Recognition of a DUF4363 family protein by an antibody Fv

The target was a DUF4363 family protein: MLLVSCVNPFKVPMTEQQDIKSWILKAEKEISKDNWREAQKIGNELSDGWGSIRKRISLNASSDEMTQMDIAIEQFKVYVKEEDKTVALAEVERLKQLWQTLASL

The starting Fv (chains H: and L:, each numbered sequentially; target residues carry no prefix) was: VH: QVQLQESGPGLVKPSETLSLTCTVSGYSISSGHVWGWIRQPPGKGLEWIGSIGRDGKTLYNPSLKTRVTISVDTSKNQFSLKLSSVTAADTAVYYCARLLWGKIVLNPDDENAREIWGQGTMVTVSS VL: QSALTQPPSASGSPGQSVTISCTGTSSDVGDYQPVSWYQQHPGKAPKLMIYEVSIRPSGVPDRFSGSKSGNTASLTVSGLQAEDEADYYCSSLDDDDNLVFGGGTKLTVL

This is the structural model for those sequences.
Amino acid sequence: MLLVSCVNPFKVPMTEQQDIKSWILKAEKEISKDNWREAQKIGNELSDGWGSIRKRISLNASSDEMTQMDIAIEQFKVYVKEEDKTVALAEVERLKQLWQTLASL
Amino acid sequence: QVQLQESGPGLVKPSETLSLTCTVSGYSISSGHVWGWIRQPPGKGLEWIGSIGRDGKTLYNPSLKTRVTISVDTSKNQFSLKLSSVTAADTAVYYCARLLWGKIVLNPDDENAREIWGQGTMVTVSS
Amino acid sequence: QSALTQPPSASGSPGQSVTISCTGTSSDVGDYQPVSWYQQHPGKAPKLMIYEVSIRPSGVPDRFSGSKSGNTASLTVSGLQAEDEADYYCSSLDDDDNLVFGGGTKLTVL
């Protein structure tokens, strides 16, 4: 589909961190509306985008901090697949906190 | 205010080791960020030498890697450059910097989102 | 090791806009690489003007803007002023996390 013609930061990203921040914020909205298909799509985008960023920020972040983000993304994808709203929303809050921690380094 | 200042000999003989220190004030070097050395030969462009991260991880320019060591002294809040076996080609202004290095930035106005460079120090390699 | 290609010079009159290009490969400019732009006046250290392709650090005027299309990043300076006359360098982290710089562009304000 050619919806990429819409002026949307998600469609023409300049950097992966701009996309990841936006996807974390959007995940809360989609899960709250029970849009589980869209939430699964966001989980896959987070996993791919984090994979791209992970290598290049390794001088900025400790192995523990990167592993915590790895785990949180995978847990998010599981909770979304199970359509468990309460724990999926809790994991979105965890993702926000981890992203903030990575940025504070 | 966070400031970086290079220090070391301005003249080094060929085949010897160039040794520079960057003193960081207003920020603990162990708190984070990536710390780098960049040089600029007279009238030429910028060349990255190497960087050191918060956990002592290092990455060096492949063209210089065999001659470069970067280290941190947390007790003095300093990081240093040693470049061995120098030649006239190593004559340059040497800068130290607190680099963003793809850092995740939530707020551009945050002090930790600032990239900070020293004034630079000229090192001449001559007999 | 890939070098980022910049035009050696650029010029414009006060009040005009000038765009400086920085061309590399998909591994250093394309995709999601964090392109930066530096301004350097004679005898001074480089100053970061743009990072992450398009983000201005605090204190950089909004007449400086960055963008990217394919393997080319661009710095646009609008409303040119005399103090904008300087050397400009792009930089990025490549796939091996090497910091690479462009060759520099001397911007002259006519």
């Amino acid at each position: 589909m050619l919806l990429v013609s819409c002026v949307n930061p998600f469609k023409v990203p300049m950097t992966e961190q701009q996309d990841i921040k936006s996807w974390i914020l959007k995940a809360e909205k989609e899960i709250s509306k029970d849009n589980w298909r869209e939430a699964q799509k966001i989980g896959n985008e987070l996993s791919d985008g984090w994979g791209s960023i992970r290598k290049r920020i390794s001088l900025n972040a400790s192995s523990d901090e990167m592993t915590q983000m790895d785990i949180a993304i995978e847990q998010f994808k599981v909770y979304v697949k199970e359509e468990d709203k309460t724990v999926a929303l809790a994991e979105v809050e965890r993702l926000k906190q981890l992203w903030q921690t990575l940025a504070s380094l | 205010q966070v400031q970086l200042q290079e220090s070391g000999p301005g003249l080094v003989k060929p085949s010897e080791t160039l040794s520079l220190t960057c003193t960081v004030s207003g920020y603990s070097i162990s708190s984070g960020h990536v710390w780098g050395w960049i040089r600029q030969p007279p009238g030429k462009g910028l060349e990255w030498i190497g960087s050191i991260g918060r956990d002592g991880k290092t990455l060096y320019n492949p063209s210089l890697k065999t001659r470069v060591t970067i280290s941190v002294d947390t007790s003095k809040n300093q990081f240093s450059l040693k470049l061995s076996s120098v030649t006239a080609a190593d004559t340059a202004v040497y800068y130290c910097a607190r680099l963003l290095w793809g850092k995740i930035v939530l707020n551009p106005d945050d002090e930790n989102a600032r990239e900070i460079w020293g004034q630079g120090t000229m090192v001449t390699v001559s007999s | 090791q890939s070098a980022l290609t910049q035009p050696p010079s650029a010029s414009g009159s006060p009040g005009q806009s000038v765009t400086i290009s920085c061309t590399g490969t998909s591994s250093d400019v394309g995709d999601y690489q964090p392109v930066s732009w530096y301004q350097q006046h004679p005898g001074k250290a480089p100053k970061l003007m743009i990072y992450e392709v398009s983000i201005r650090p605090s204190g950089v005027p909004d007449r400086f803007s960055g963008s990217k299309s394919g393997n080319t990043a661009s710095l646009t300076v609008s409303g040119l002023q005399a103090e904008d006359e300087a050397d400009y360098y792009c930089s990025s982290l490549d796939d091996d996390d090497n910091l690479v710089f462009g060759g520099g562009t001397k911007l002259t304000v006519l």

All structures and effects on binding described here were computed rather than measured.

Round 1. The H:T58Y, L:D97V variant was predicted to bind the target better and became the template. In CDR-L3, the aspartate had rested against R56, whereas valine lay against both K55 and R56, perhaps exploiting the aliphatic stems of these basic residues. H:Y58 in CDR-H2 only grazed target L59, where threonine had made no lasting contact, and H:I104 picked up I57. The benefit could not be assigned to either edit alone.

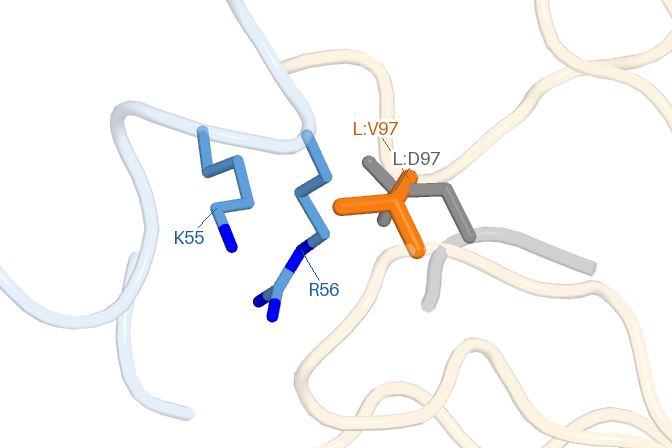
L:D97V beside K55 and R56, with the old side chain gray, the new one orange and target residues blue. In every panel, a dashed line is a polar contact in that particular model; the text follows the consensus of the predictions, so the two can differ.

Round 2. The H:W101E, H:I104L mutant was expected to bind less avidly than the template. In CDR-H3, the tryptophan had packed against target L59, but glutamate found no stable partner. H:L104 kept the isoleucine's contacts with I57, W99, L102 and A103 and added Q17. A carboxylate is a poor substitute for an indole beside leucine, which may have outweighed that addition.

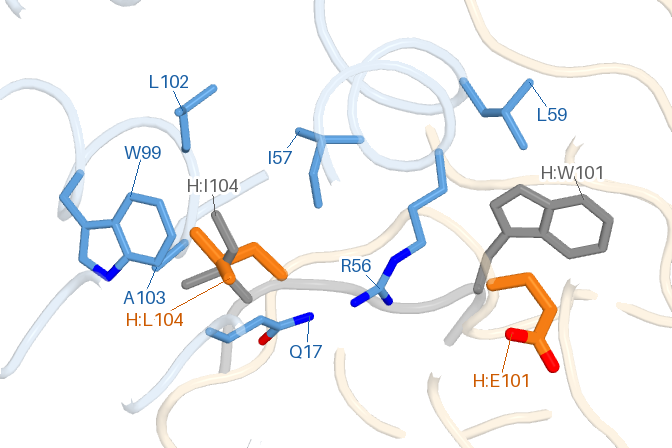
H:W101E and H:I104L among target Q17, I57, L59, W99, L102 and A103.

Round 3. With H:K57Y and L:V53Q, predicted binding was about the same, and the template stood. The CDR-H2 lysine had hydrogen-bonded to the backbone of S58 and A61 and leaned on L59; tyrosine merely brushed S58 and L59. In CDR-L2, glutamine gave up the valine's contact with T15. The pose shifted, bringing H:L59 against target L59 and H:K103 against N60, possibly in compensation.

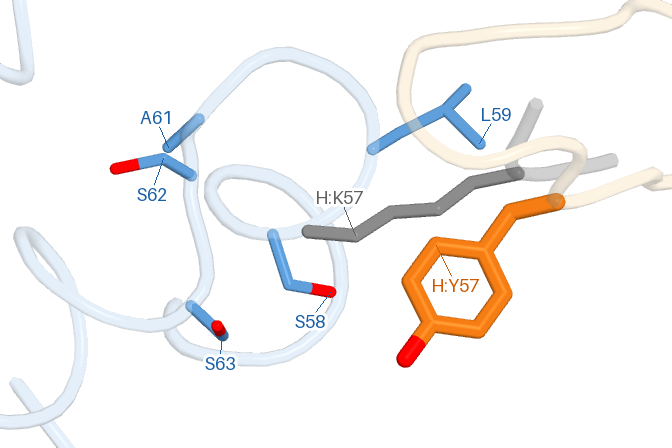
H:K57Y near target S58, L59, A61, S62 and S63.

Round 4. The H:R54L, H:L106I variant bound better in the prediction and was carried forward. In CDR-H2, leucine kept the arginine's main-chain hydrogen bond to L59 and its contact with A61, but exchanged N60 and a salt bridge to E65 for packing against S62. In CDR-H3, residue H:106 left Q100 and A103 to lie against S104 and bond with the backbone of L105. In the shifted pose, H:H33 also met L105, and H:L59 met target L59. A closer fit to the target's C-terminus may have repaid the lost salt bridge, although the edits were not separated.

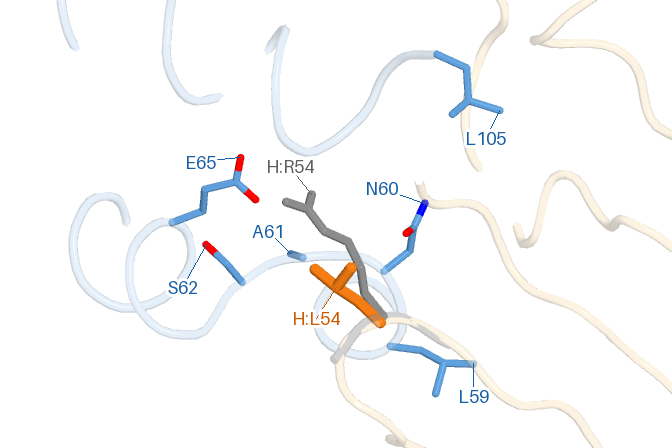
H:R54L with target L59, N60, A61, S62, E65 and L105.

Round 5. In the H:G102P, L:V53N mutant, computed binding was greatly diminished. Proline retained the glycine's backbone hydrogen bond to Q17, while asparagine lost the valine's packing against M14 and scarcely reached T15. Elsewhere, H:H33 parted from L105 and H:K103 from the backbone of L102. Proline may have restricted CDR-H3 unfavorably, or the nonpolar contact with M14 may have been missed.

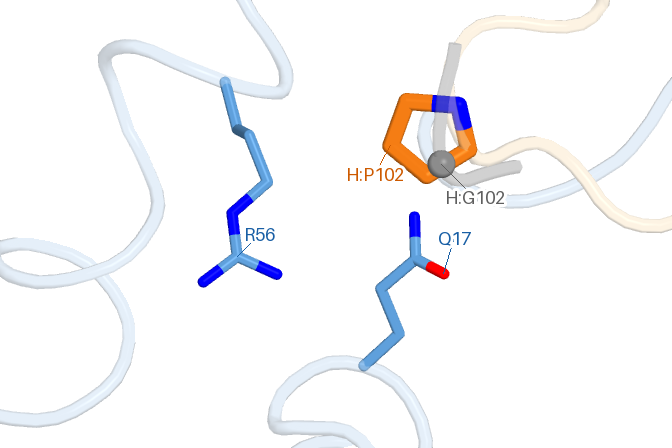
H:G102P with target Q17 and R56.

Round 6. The H:W101F, H:K103T mutant was expected to bind far less avidly than the template. Tryptophan had spanned R56 and L59, but the smaller phenylalanine reached only L59. The CDR-H3 lysine had hydrogen-bonded to the backbone of N60 and L102 and run alongside A103, S104 and L105; threonine kept only L105. The pose moved, and H:G102 lost its bond to Q17. Both replacements appeared too short to bridge the same parts of the target.

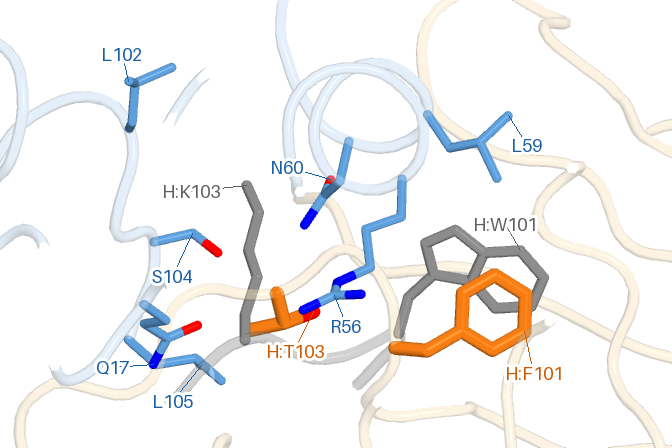
H:W101F and H:K103T among target R56, L59, N60, L102, S104 and L105.

Round 7. The H:K57N, L:Y32Q variant showed neither gain nor loss in predicted binding and was not retained. Asparagine forfeited the lysine's bonds to the S58 and A61 backbone and only skimmed S58 and L59. In CDR-L1, glutamine preserved the tyrosine's packing against T15 and E16 and its main-chain bond to E16, and added a hydrogen bond to D19. The two effects may have cancelled, or both may have been small.

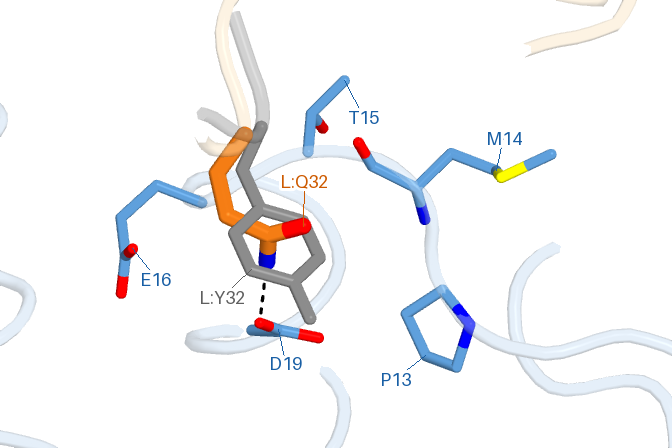
L:Y32Q beside target P13, M14, T15, E16 and D19.

Round 8. The H:W101L, L:D96E mutant was predicted to bind much less avidly than the template. Leucine lost the tryptophan's hold on R56 and L59, making only a glancing contact with N60, and the pose changed. In CDR-L3, glutamate formed a salt bridge with K55, which the shorter aspartate had hardly touched. That ion pair did not rescue the variant, suggesting that H:101 needed a broad ring as well as hydrophobicity.

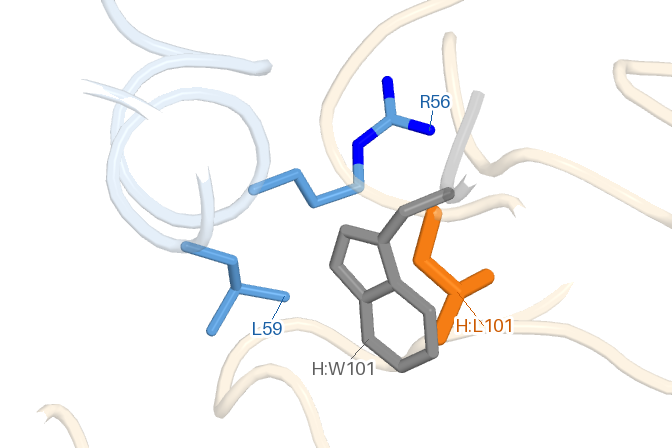
H:W101L with target R56 and L59.

Round 9. With the single edit H:V34I, modelled binding was diminished. This CDR-H1 residue lay against L59 and N60 both before and after. However, H:H33 and H:K103 lost their hydrogen bonds to N60, and H:A113 lost contact with L105. The extra methylene probably crowded a site that valine already filled, displacing its neighbors.

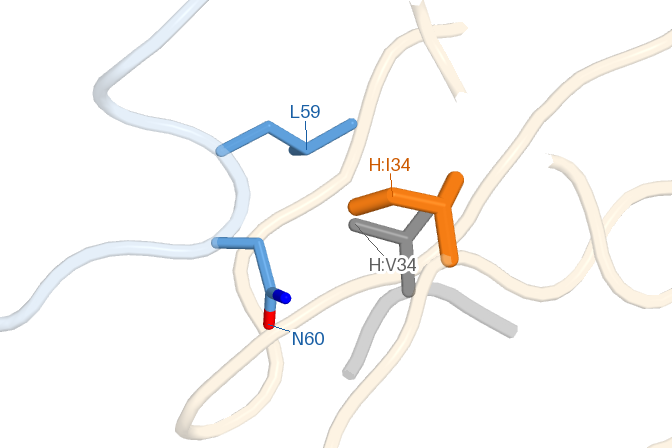
H:V34I beside target L59 and N60.

Round 10. The H:L54H, H:L59F variant was computed to bind far worse and was dropped. Histidine kept the leucine's main-chain bond to target L59 and its contacts with A61 and S62, and added N60. Phenylalanine, also in CDR-H2, still met target L59. These local contacts did not explain the decline. Its source may have lain in CDR-H3, where H:I104 and H:I106 lost their backbone bonds to L105, a loss that new light-chain salt bridges to K55 and R56 apparently did not offset.

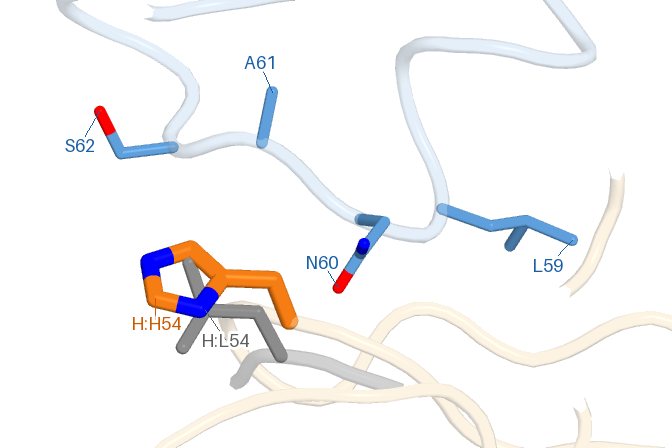
H:L54H with target L59, N60, A61 and S62.

Round 11. The H:W101E, H:I104L pair, now applied to the round 4 template, was expected to make binding far less avid. Glutamate again found no partner where tryptophan had covered R56 and L59. In an altered pose, H:L104 settled against Q17, I57, W99, L102 and A103, without the isoleucine's main-chain bonds to A103 and L105. The penalty was larger than in round 2, perhaps because this template had that backbone pairing to lose.

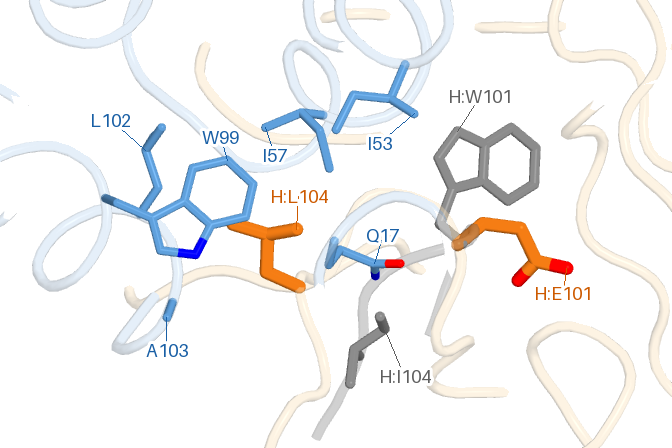
H:W101E and H:I104L, with the old binder laid onto the new pose, near target Q17, I53, I57, W99, L102 and A103.

Round 12. In the H:L54R, H:I106P mutant, predicted binding was sharply reduced. The restored arginine kept the backbone bond to L59 but touched N60 instead of A61 and S62. Proline lost both the isoleucine's packing against S104 and its bond to L105, and the pose shifted. Lacking an amide hydrogen, proline is poorly suited to backbone pairing, though the arginine may have shared responsibility.

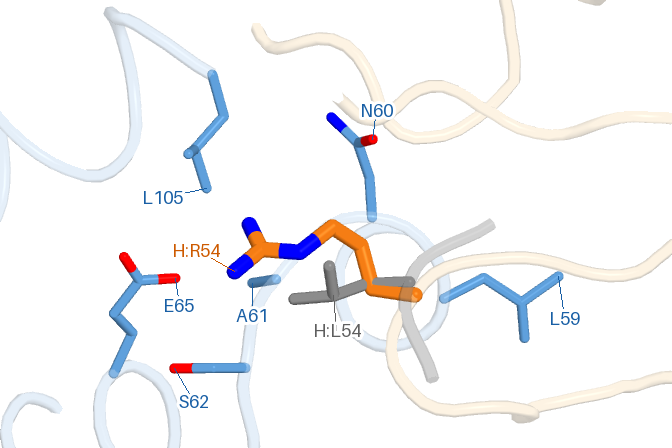
H:L54R with target L59, N60, A61, S62, E65 and L105.

Round 13. The L:S54D variant was predicted to bind better and became the template. The CDR-L2 serine had made no persistent contact, whereas aspartate formed a salt bridge with K11 and packed against M14. As the only edit, it accounted for the gain, most likely by placing a complementary charge at a previously idle position.

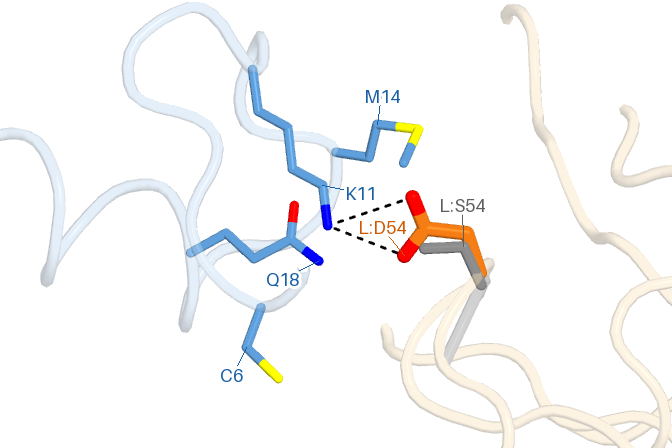
L:S54D near target C6, K11, M14 and Q18.

Round 14. The H:I106L, L:Y32R mutant was expected to bind more avidly than the template and replaced it. Leucine retained the S104 contact and the backbone bond to L105 while also reaching Q100. Arginine kept the tyrosine's T15 contact and main-chain bond to E16, packed against M14 in place of E16, hydrogen-bonded to the P13 backbone and formed a salt bridge with D19. H:I104 lost contact with Q17. Charge pairing with D19 was a plausible source of the gain, but the leucine may also have contributed.

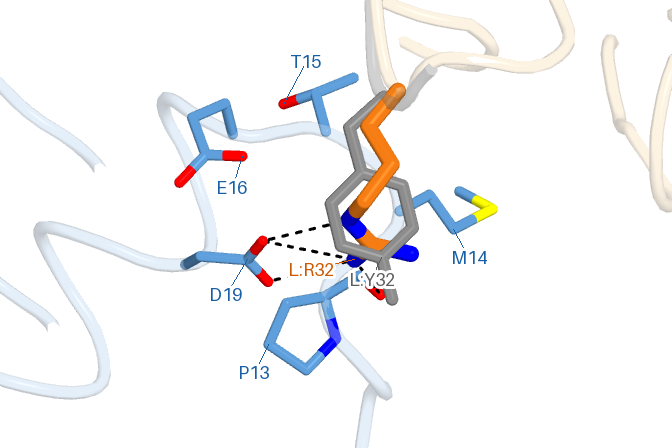
L:Y32R beside target P13, M14, T15, E16 and D19.

The round 14 design was the best overall, with a confidently modelled interface and far better predicted binding than the starting Fv. It carried H:R54L, H:T58Y, L:Y32R, L:S54D and L:D97V, with H:106 returned to its original leucine.

Its sequence was: VH: QVQLQESGPGLVKPSETLSLTCTVSGYSISSGHVWGWIRQPPGKGLEWIGSIGLDGKYLYNPSLKTRVTISVDTSKNQFSLKLSSVTAADTAVYYCARLLWGKIVLNPDDENAREIWGQGTMVTVSS VL: QSALTQPPSASGSPGQSVTISCTGTSSDVGDRQPVSWYQQHPGKAPKLMIYEVDIRPSGVPDRFSGSKSGNTASLTVSGLQAEDEADYYCSSLDDDVNLVFGGGTKLTVL

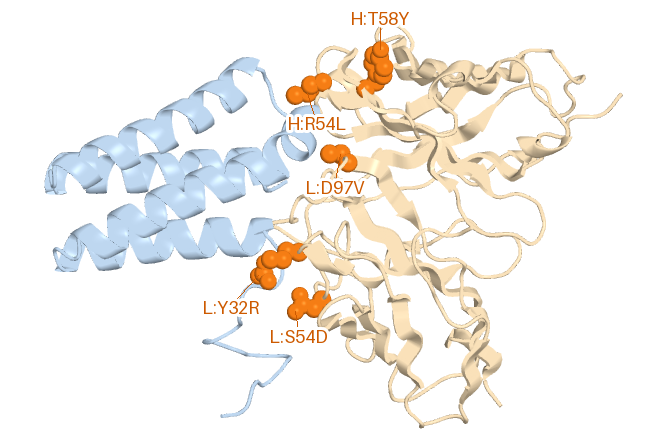
The final complex, with the target pale blue, the binder pale orange and side chains that differ from the start shown as orange spheres.

Overall, the predictions favored a binder that engaged three parts of this target. Along K55 to S62, they favored tryptophan at H:101, compact valine at H:34, leucines at H:54 and H:59, and valine at L:97. At the C-terminus, they favored the long lysine at H:103, with isoleucine at H:104 and leucine or isoleucine at H:106 pairing with the backbone of L105. Along K11 to D19, they favored complementary charges: aspartate at L:54 for K11 and arginine at L:32 for D19. Only the preferences at H:34 and L:54 rested on single edits; the others were inferred from pairs.

The predictions argued against smaller or acidic replacements for H:W101, a shortened H:103, proline at H:102 or H:106, extra bulk at H:34, and aromatic rings at H:54 and H:59 together. New salt bridges accompanied better predicted binding when the packing around target L59 and the backbone pairing at L105 survived, but did not make up for disturbing them.